Target, a MIP18 family-like domain-containing protein: MDQNEELKEKIIAELKKIFDPEIPINIYDLGFIYDIGIDNGKVHILMTLTVPGCPIHHILTRQIKEQLSRLDGIEEVDVELTFEPRWSVEKITEDGKARLRELGYNV

Starting nanobody: QVQLVESGGGLVQAGGSLRLSCTASGRTFSIAAMAWFRQAPGKEREFLATVTWNLGHAYYMDSVKGRFTISRDKGKNTVYLQMDSLKPEDTAVYYCTARVFRSRGYDYWGQGTQVTVSS

Backbone model:
């Protein structure tokens, strides 16, 4: 595993500590993270939300930047919002679905 | 800054299978997602499937879900479209395309590869 793959795993672990304020699942397992790019210490996060215009975007962006800046090897974090493709429940991870089922949701 | 080359098109019987490949070169570290579109004669270009480059998450249009599988091999800078249970209506030019971080969509396109499905 090269250094960027190792850093990607650490980034994912940090993203799993960030929770949606309304849905009791971390943003990675909710399927909000479409991709993670790493270029010489610059990290690109491509993310989505359940609907366009959601006011929590800026809160989550700040939390992502704060959590990732704690990792060695990260010099800059860019967070990009997209709705292409639009989010859907199929994007929730298997761990996220299992957690939602424990909480009584029908997923 | 990203160049895309498709291959694997051809003539196949209805019910058959074909695997398309698309190899990326240039600034491939900037790729966030790869996708396949197709265009039949006289029709508009149709989105089929996409895969996120670094995480490998795939998304499909309903019209091809279950028959087509998109995948990627980062080590070879290649995205694939496995097409099974082909029908004459799948006849089209198939295009590979890439989205880079901070783009407004799919900015890089291959020249296309012809797929012809005979009845």
């Amino acid at each position: 595993m090269d250094q960027n793959e190792e850093l990607k795993e650490k980034i994912i672990a940090e993203l799993k500590k960030i929770f949606d304020p309304e849905i009791p699942i971390n943003i990675y397992d909710l399927g909000f993270i479409y991709d993670i790019g790493i270029d010489n210490g610059k990290v690109h996060i491509l993310m989505t939300l359940t609907v366009p215009g959601c006011p929590i975007h800026h809160i989550l962006t700040r939390q992502i930047k704060e959590q990732l800046s704690r990792l060695d090897g990260i010099e800059e974090v860019d967070v990009e919002l997209t709705f292409e493709p639009r989010w859907s429940v199929e994007k929730i991870t298997e761990d996220g679905k299992a957690r939602l089922r424990e909480l009584g949701y029908n997923v | 800054q990203v160049q895309l080359v498709e291959s694997g098109g051809g003539l196949v019987q209805a019910g058959g299978s074909l695997r398309l490949s698309c190899t990326a070169s240039g600034r491939t570290f900037s790729i966030a997602a790869m996708a396949w579109f197709r265009q039949a004669p006289g029709k508009e270009r149709e989105f089929l499937a996409t895969v996120t480059w670094n995480l490998g998450h795939a998304y499909y249009m309903d019209s091809v879900k279950g028959r087509f599988t998109i995948s990627r091999d980062k080590g070879k800078n290649t995205v694939y479209l496995q097409m099974d249970s082909l029908k004459p209506e799948d006849t089209a030019v198939y295009y590979c395309t890439a989205r880079v971080f901070r783009s407004r969509g799919y900015d890089y396109w291959g020249q296309g590869t012809q797929v012809t499905v005979s009845s």

The site spans the target's strands around Tyr34, Asp35, His44 and Glu80, the loop carrying Pro85, and nearby helices. The nanobody approaches mainly with its binding loops, CDR1, CDR2 and CDR3. All structures and binding changes here are computed, not measured.

Numbering runs sequentially along each chain. Changed residues belong to the nanobody, and the partners they touch belong to the target. Each mutant is built from and compared with the reference, the best design so far.

## Mutant 1

Q: In CDR3, Arg99 forms a salt bridge with Glu80 and hydrogen-bonds to Thr82 and Glu84's backbone. Arg102 pairs with Asp78 and hydrogen-bonds to Val79 and Glu80. How do lysine in place of Arg99 and glycine in place of Arg102 affect predicted affinity?

A: Very negatively. No credible pose emerges. This acidic patch probably suits arginine's charge and multiple hydrogen-bond donors.

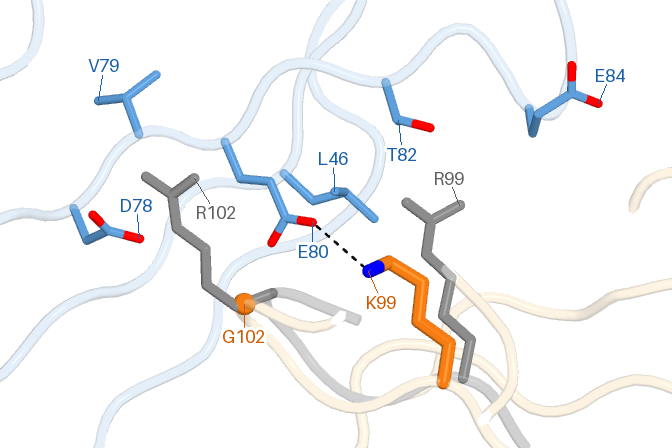
Lys99 and Gly102 near Asp78, Glu80 and Thr82, with old side chains gray, new ones orange and target residues blue. Only one of the repeated predictions is pictured each time, with dashes for its possible hydrogen bonds; the text counts only contacts that most of the models share.

## Mutant 2

Q: CDR2's His57 grazes Tyr28, Ile33 and Tyr34, while Arg102 pairs with Asp78. Are arginine in place of His57 and glutamate in place of Arg102 bad news for predicted binding?

A: Yes, very bad news. The complex cannot be modelled confidently. Glutamate would plausibly be repelled by Asp78 and Glu80.

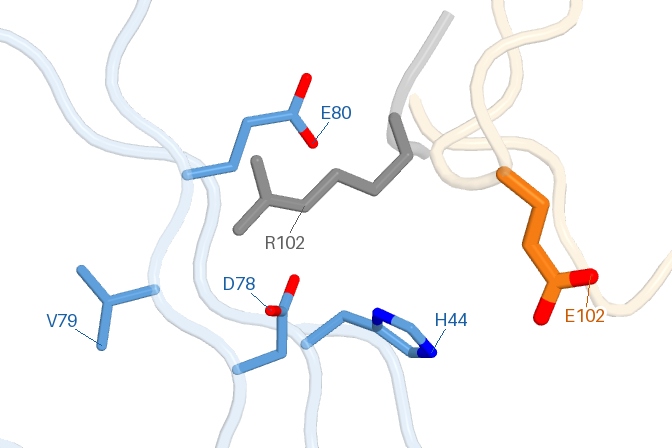
Glu102 near Asp78 and Glu80, overlaid on the reference pose.

## Mutant 3

Q: His57 makes only glancing contact, and CDR3's Phe101 rests on Asp35, Gly37, His44 and Leu46. Do isoleucine in place of His57 and tyrosine in place of Phe101 give a firmer predicted hold?

A: Yes, firmer, and this becomes the reference. Ile57 packs against Tyr34 and Lys91, though the nanobody's Tyr59 leaves Lys91. Tyr101 hydrogen-bonds to Asp35 and Gly37's backbone. Either the nonpolar packing or the added hydroxyl could explain the gain.

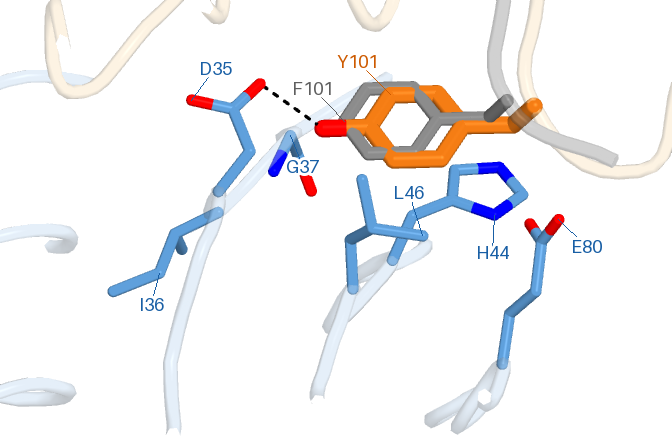
Tyrosine in place of Phe101, near Asp35, Gly37 and His44.

## Mutant 4

Q: CDR1's Phe29 leans on Asp39, and Tyr101 bonds to Asp35 and Gly37. What is the predicted effect of tyrosine in place of Phe29 and phenylalanine in place of Tyr101?

A: Strongly negative. Tyr29 keeps its contact, but Phe101 cannot make tyrosine's hydrogen bonds, a likely contributor. The nanobody's Arg99 also releases Glu84.

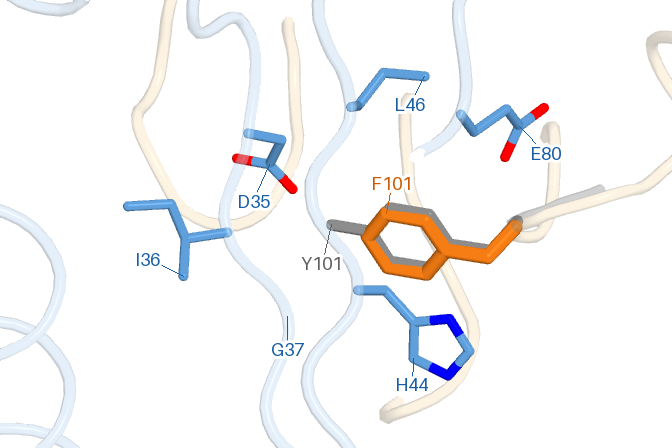
Phenylalanine in place of Tyr101, near Asp35 and Gly37.

## Mutant 5

Q: Neither CDR1's Ala33 nor CDR3's Arg104 touches the target steadily. Do methionine in place of Ala33 and glycine in place of Arg104 spell trouble for predicted binding?

A: No, they are very good news, and both carry forward. Met33 reaches Leu46 and Pro85, the nanobody's Thr50 also meets Pro85, and Gly104 just brushes Glu80. Methionine probably fills a hydrophobic gap, though the two changes are not tested separately.

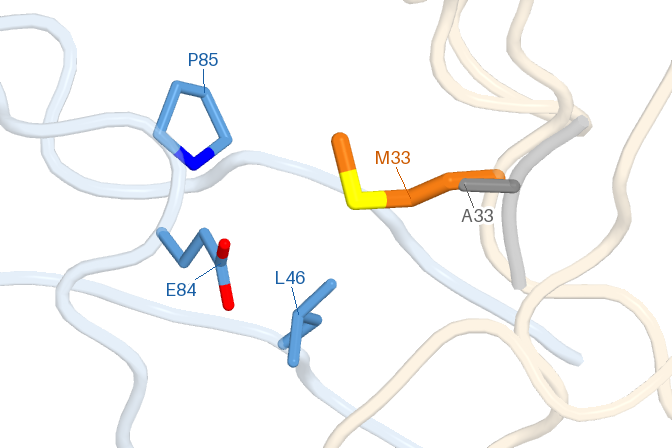
Methionine in place of Ala33, near Leu46 and Pro85.

## Mutant 6

Q: CDR2's Leu55 nestles against Ile33, Asp35 and Ile36, while Arg99 holds Glu80, Thr82 and Glu84. With tyrosine in place of Leu55 and glycine in place of Arg99, is the target predicted to be bound more firmly?

A: No, far less firmly, with no reliable pose. Tyrosine may crowd leucine's niche, and glycine has no side chain to offer hydrogen bonds.

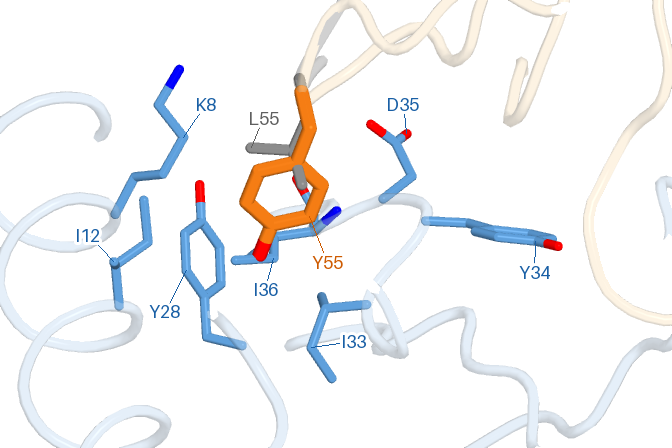
Tyr55 near Ile33, Asp35 and Ile36, overlaid on the reference pose.

## Mutant 7

Q: CDR2's Tyr59 lies by Pro85 and Lys91, and Gly104 skims Glu80. Is the predicted effect of phenylalanine in place of Tyr59 and glutamate in place of Gly104 positive, negative or null?

A: Positive, making this the reference. Phe59 packs on Tyr34 as well as Pro85 and Lys91, while Glu104 finds no steady partner. The nanobody's Thr50 loosens from Pro85, and Arg99 loses its salt bridge. A ring without the hydroxyl may settle better on this largely nonpolar patch.

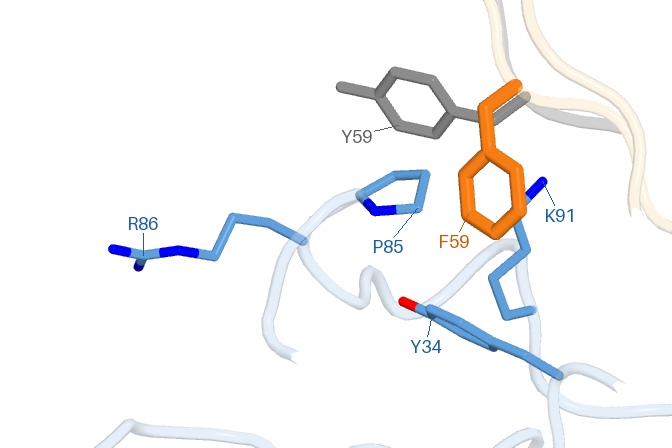
Phenylalanine in place of Tyr59, near Tyr34, Pro85 and Lys91.

## Mutant 8

Q: In CDR2, Trp53 brushes Asp35, and Asn54 hydrogen-bonds to Lys8, Asp35 and Ile36. Are histidine in place of Trp53 and glutamine in place of Asn54 bad news for modelled binding?

A: Neither good nor bad, so the reference stays. Gln54 makes fewer hydrogen bonds but still packs on Asp35 and Ile36. Both new residues bond to Asp35 through their backbones, perhaps compensating.

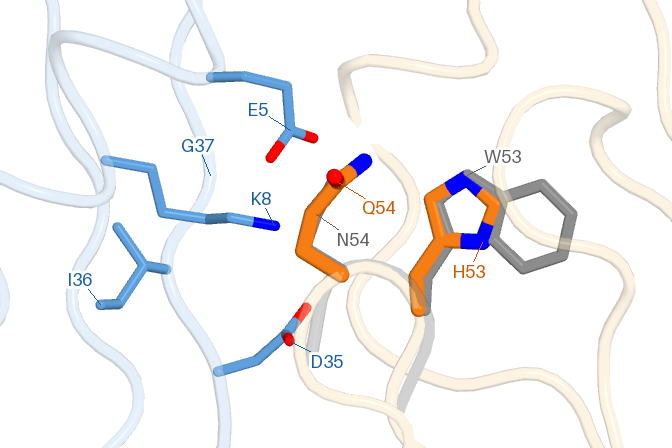
His53 and Gln54 near Lys8, Asp35 and Ile36.

## Mutant 9

Q: In CDR1, Phe29 rests on Asp39 and Ile31 grazes Asp35. Do valine in place of Phe29 and leucine in place of Ile31 tighten the predicted grip?

A: No, it is about as firm, and neither is kept. Both contacts persist, suggesting that position 29 needs no aromatic ring.

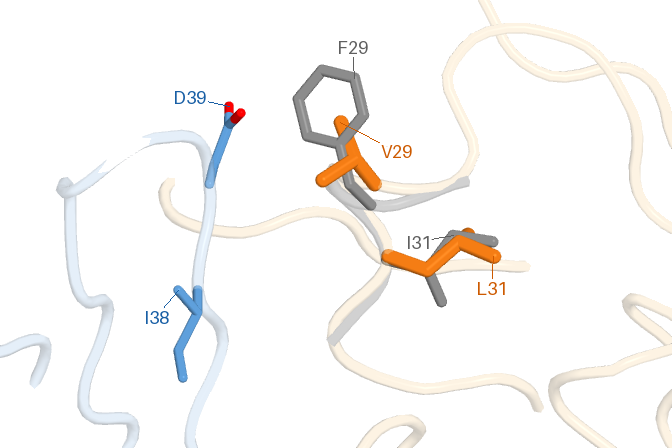
Val29 and Leu31 near Ile38 and Asp39.

## Mutant 10

Q: Arg99 bonds to Thr82 and Glu84, and Tyr101 to Asp35 and Gly37. Which way do glycine in place of Arg99 and arginine in place of Tyr101 move predicted affinity?

A: Sharply down. Gly99 has no lasting contact, Arg101 keeps only His44, and the nanobody's Asn54 loses Lys8. Positive charge apparently cannot replace these specific hydrogen bonds, even on an acidic surface.

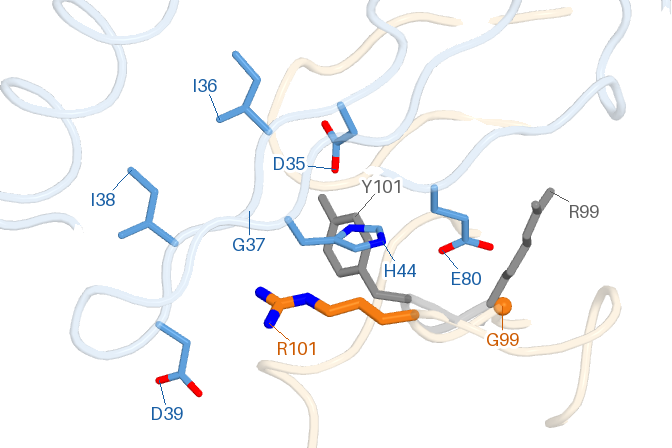
Gly99 and Arg101 near Asp35, His44 and Glu80.

## Mutant 11

Q: Phe29 touches Asp39, while CDR2's Thr52 packs on Tyr34 and Asp35 and hydrogen-bonds to Tyr34's backbone. Do serine in place of Phe29 and valine in place of Thr52 harm predicted binding?

A: Yes, badly. Ser29 hardly reaches Asp39. Val52 keeps threonine's shape and packing but lacks its hydroxyl, so the bond disappears. That may unsettle CDR2, where Asn54 loses Lys8 and Ile57 loses Tyr34.

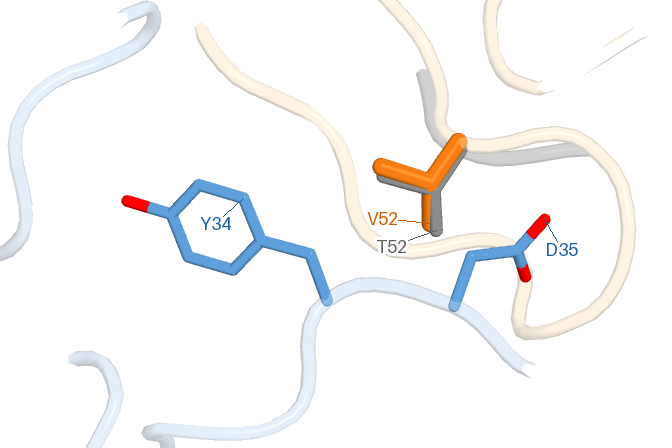
Valine in place of Thr52, near Tyr34 and Asp35.

## Mutant 12

Q: Thr52 and Tyr101 hydrogen-bond to the target's Tyr34–Gly37 stretch. Is the expected hold firmer with arginine in place of Thr52 and glycine in place of Tyr101?

A: No, it is much weaker, and no convincing pose appears. Arginine is probably too long for threonine's spot, while glycine gives up both ring and hydroxyl.

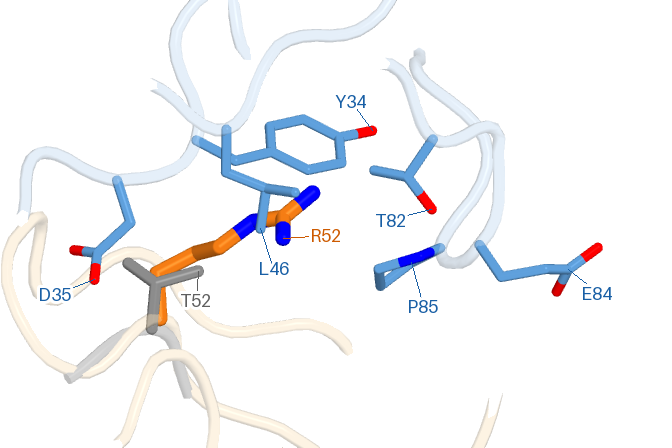
Arg52 near Tyr34 and Asp35, overlaid on the reference pose.

## Mutant 13

Q: Leu55 contacts Ile33, Asp35 and Ile36, and Phe59 contacts Tyr34, Pro85 and Lys91. What do valine in place of Leu55 and tyrosine in place of Phe59 do to computed affinity?

A: They lower it greatly. The shorter Val55 misses Ile33, Tyr59 retains only Pro85, and the nanobody's Asn54 loses its bond to Ile36. Thinner hydrophobic packing is the likely cause.

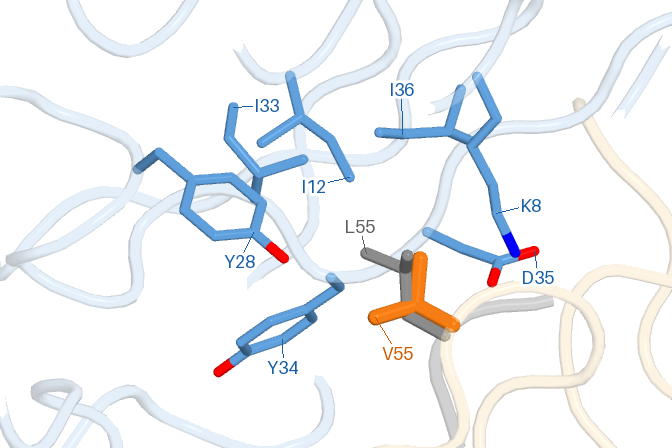
Valine in place of Leu55, near Ile33, Asp35 and Ile36.

## Mutant 14

Q: Phe29 sits on Asp39, and Arg99 bonds to Thr82 and Glu84. Are tyrosine in place of Phe29 and glycine in place of Arg99 bad news for predicted binding?

A: Yes, very. Tyr29 still meets Asp39, but Gly99 holds nothing, and the nanobody's Asn54 loses bonds to Lys8 and Ile36. Arg99 seems valuable even without its salt bridge, though Tyr29 may share the blame.

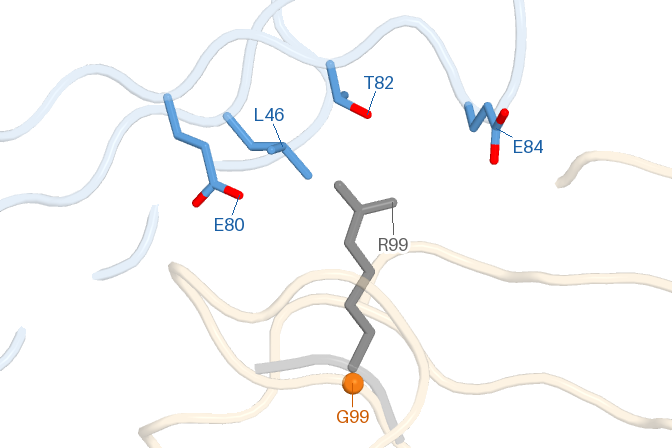
Glycine in place of Arg99, near Thr82 and Glu84.

## Mutant 15

Q: Asn54 and Leu55 both grip Asp35 and Ile36. Would lysine in place of Asn54 and histidine in place of Leu55 bind the target more firmly in the model?

A: No, far less firmly, and the pose is uncertain. Lysine may be repelled by the target's Lys8, and polar histidine may suit the isoleucines poorly.

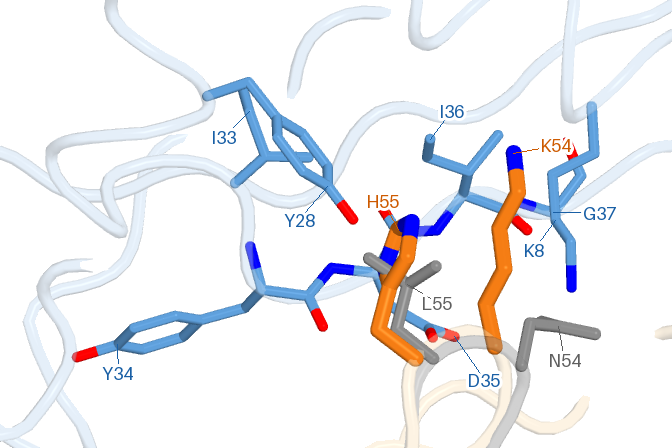
Lys54 and His55 near Lys8, Ile33 and Ile36, overlaid on the reference pose.

## Mutant 16

Q: Phe59 spans Tyr34, Pro85 and Lys91, while Arg102 engages Asp78, Val79 and Glu80. How does predicted affinity respond to leucine in place of Phe59 and glycine in place of Arg102?

A: It falls steeply. Leu59 misses Tyr34, and Gly102 keeps only a backbone bond to Glu80. The nanobody's Arg99 regains its salt bridge, apparently too little to offset these losses and broken bonds to Lys8, Glu84 and Lys91.

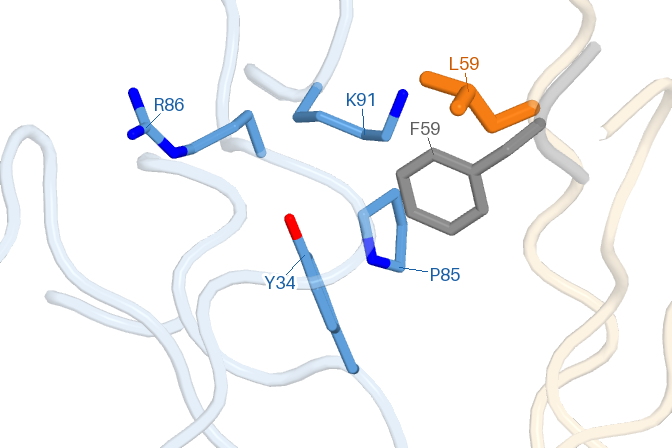
Leucine in place of Phe59, near Tyr34, Pro85 and Lys91.

## Mutant 17

Q: Phe59 covers the Pro85 patch, and Tyr101 bonds to Asp35 and Gly37. Do asparagine in place of Phe59 and phenylalanine in place of Tyr101 hurt expected binding?

A: Yes, they do. Asn59 hydrogen-bonds to Lys91 but leaves Tyr34, and the nanobody's Ile57 and Ala58 release Lys91. Phe101 packs without hydrogen bonding. These losses probably outweigh the new bond and Arg99's restored salt bridge.

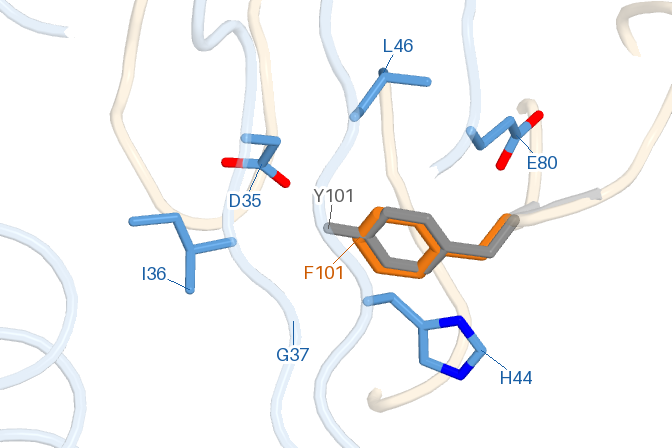
Phenylalanine in place of Tyr101, near Asp35, Gly37 and His44.

## Mutant 18

Q: Tyr101 bonds to Asp35 and Gly37, and Arg102 pairs with Asp78. Do glutamate in place of Tyr101 and histidine in place of Arg102 firm up predicted binding?

A: No, they loosen it greatly. Glu101 touches only His44 and probably sits badly near Asp35. His102 still bonds to Asp78 and Glu80, but without the salt bridge or the link to Val79.

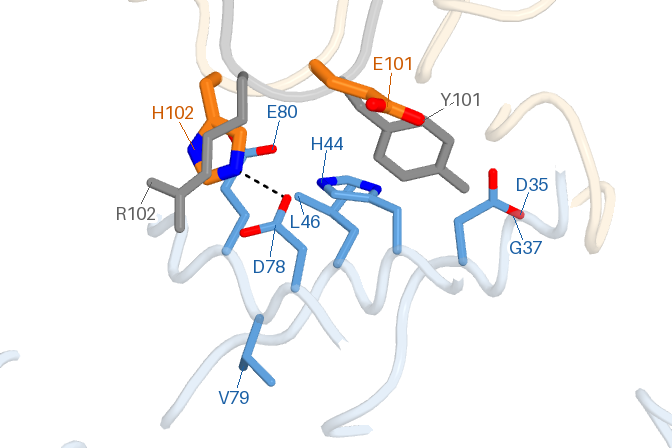
Glu101 and His102 near Asp35, His44 and Asp78.

## Mutant 19

Q: CDR2's Thr50 grazes Pro85, and Arg102 holds Asp78, Val79 and Glu80. What is the predicted effect of phenylalanine in place of Thr50 and asparagine in place of Arg102?

A: Strongly negative. Phe50 packs on Pro85 and Arg99 recovers its salt bridge, but the nanobody's Ile57 and Ala58 lose Lys91. Asn102 bonds to Asp78 and Glu80, yet probably lacks the charge and reach this patch favors.

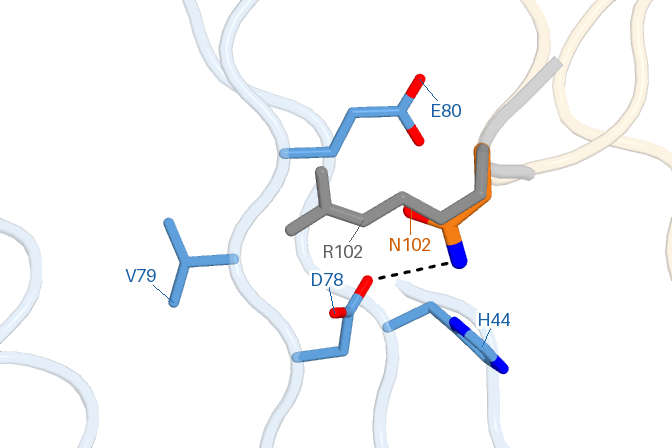
Asparagine in place of Arg102, near Asp78, Val79 and Glu80.

## What the target wants

The best design is mutant 7, which carries Met33, Ile57, Phe59, Tyr101 and Glu104. It is predicted to bind far better than the start, with a confidently modelled interface.

Final sequence: QVQLVESGGGLVQAGGSLRLSCTASGRTFSIAMMAWFRQAPGKEREFLATVTWNLGIAFYMDSVKGRFTISRDKGKNTVYLQMDSLKPEDTAVYYCTARVYRSEGYDYWGQGTQVTVSS

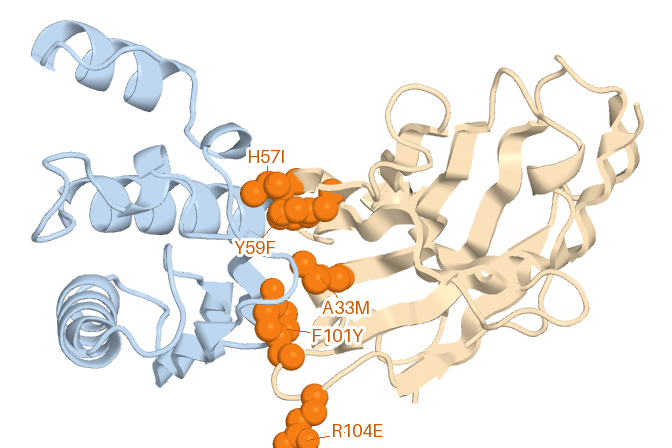
The final complex, with the target pale blue, the nanobody pale orange and changed side chains as orange spheres.

Changes came in pairs, so individual roles are inferred. The predictions favor hydrophobic nanobody side chains over the target's nonpolar patches: Met33 on Leu46 and Pro85, Leu55 on Ile33 and Ile36, and Ile57 and Phe59 on Tyr34 and Lys91. Along the target's Tyr34–Gly37 stretch, they favor hydroxyls at nanobody positions 52 and 101 and an amide at 54. Arginines at 99 and 102 suit the acidic stretch from Asp78 to Glu84.

Nanobody positions 29, 31 and 53 allow some variation. The predictions argue against removing either arginine or either hydroxyl, placing acids at 101 or 102, and making Leu55 or Phe59 smaller or more polar.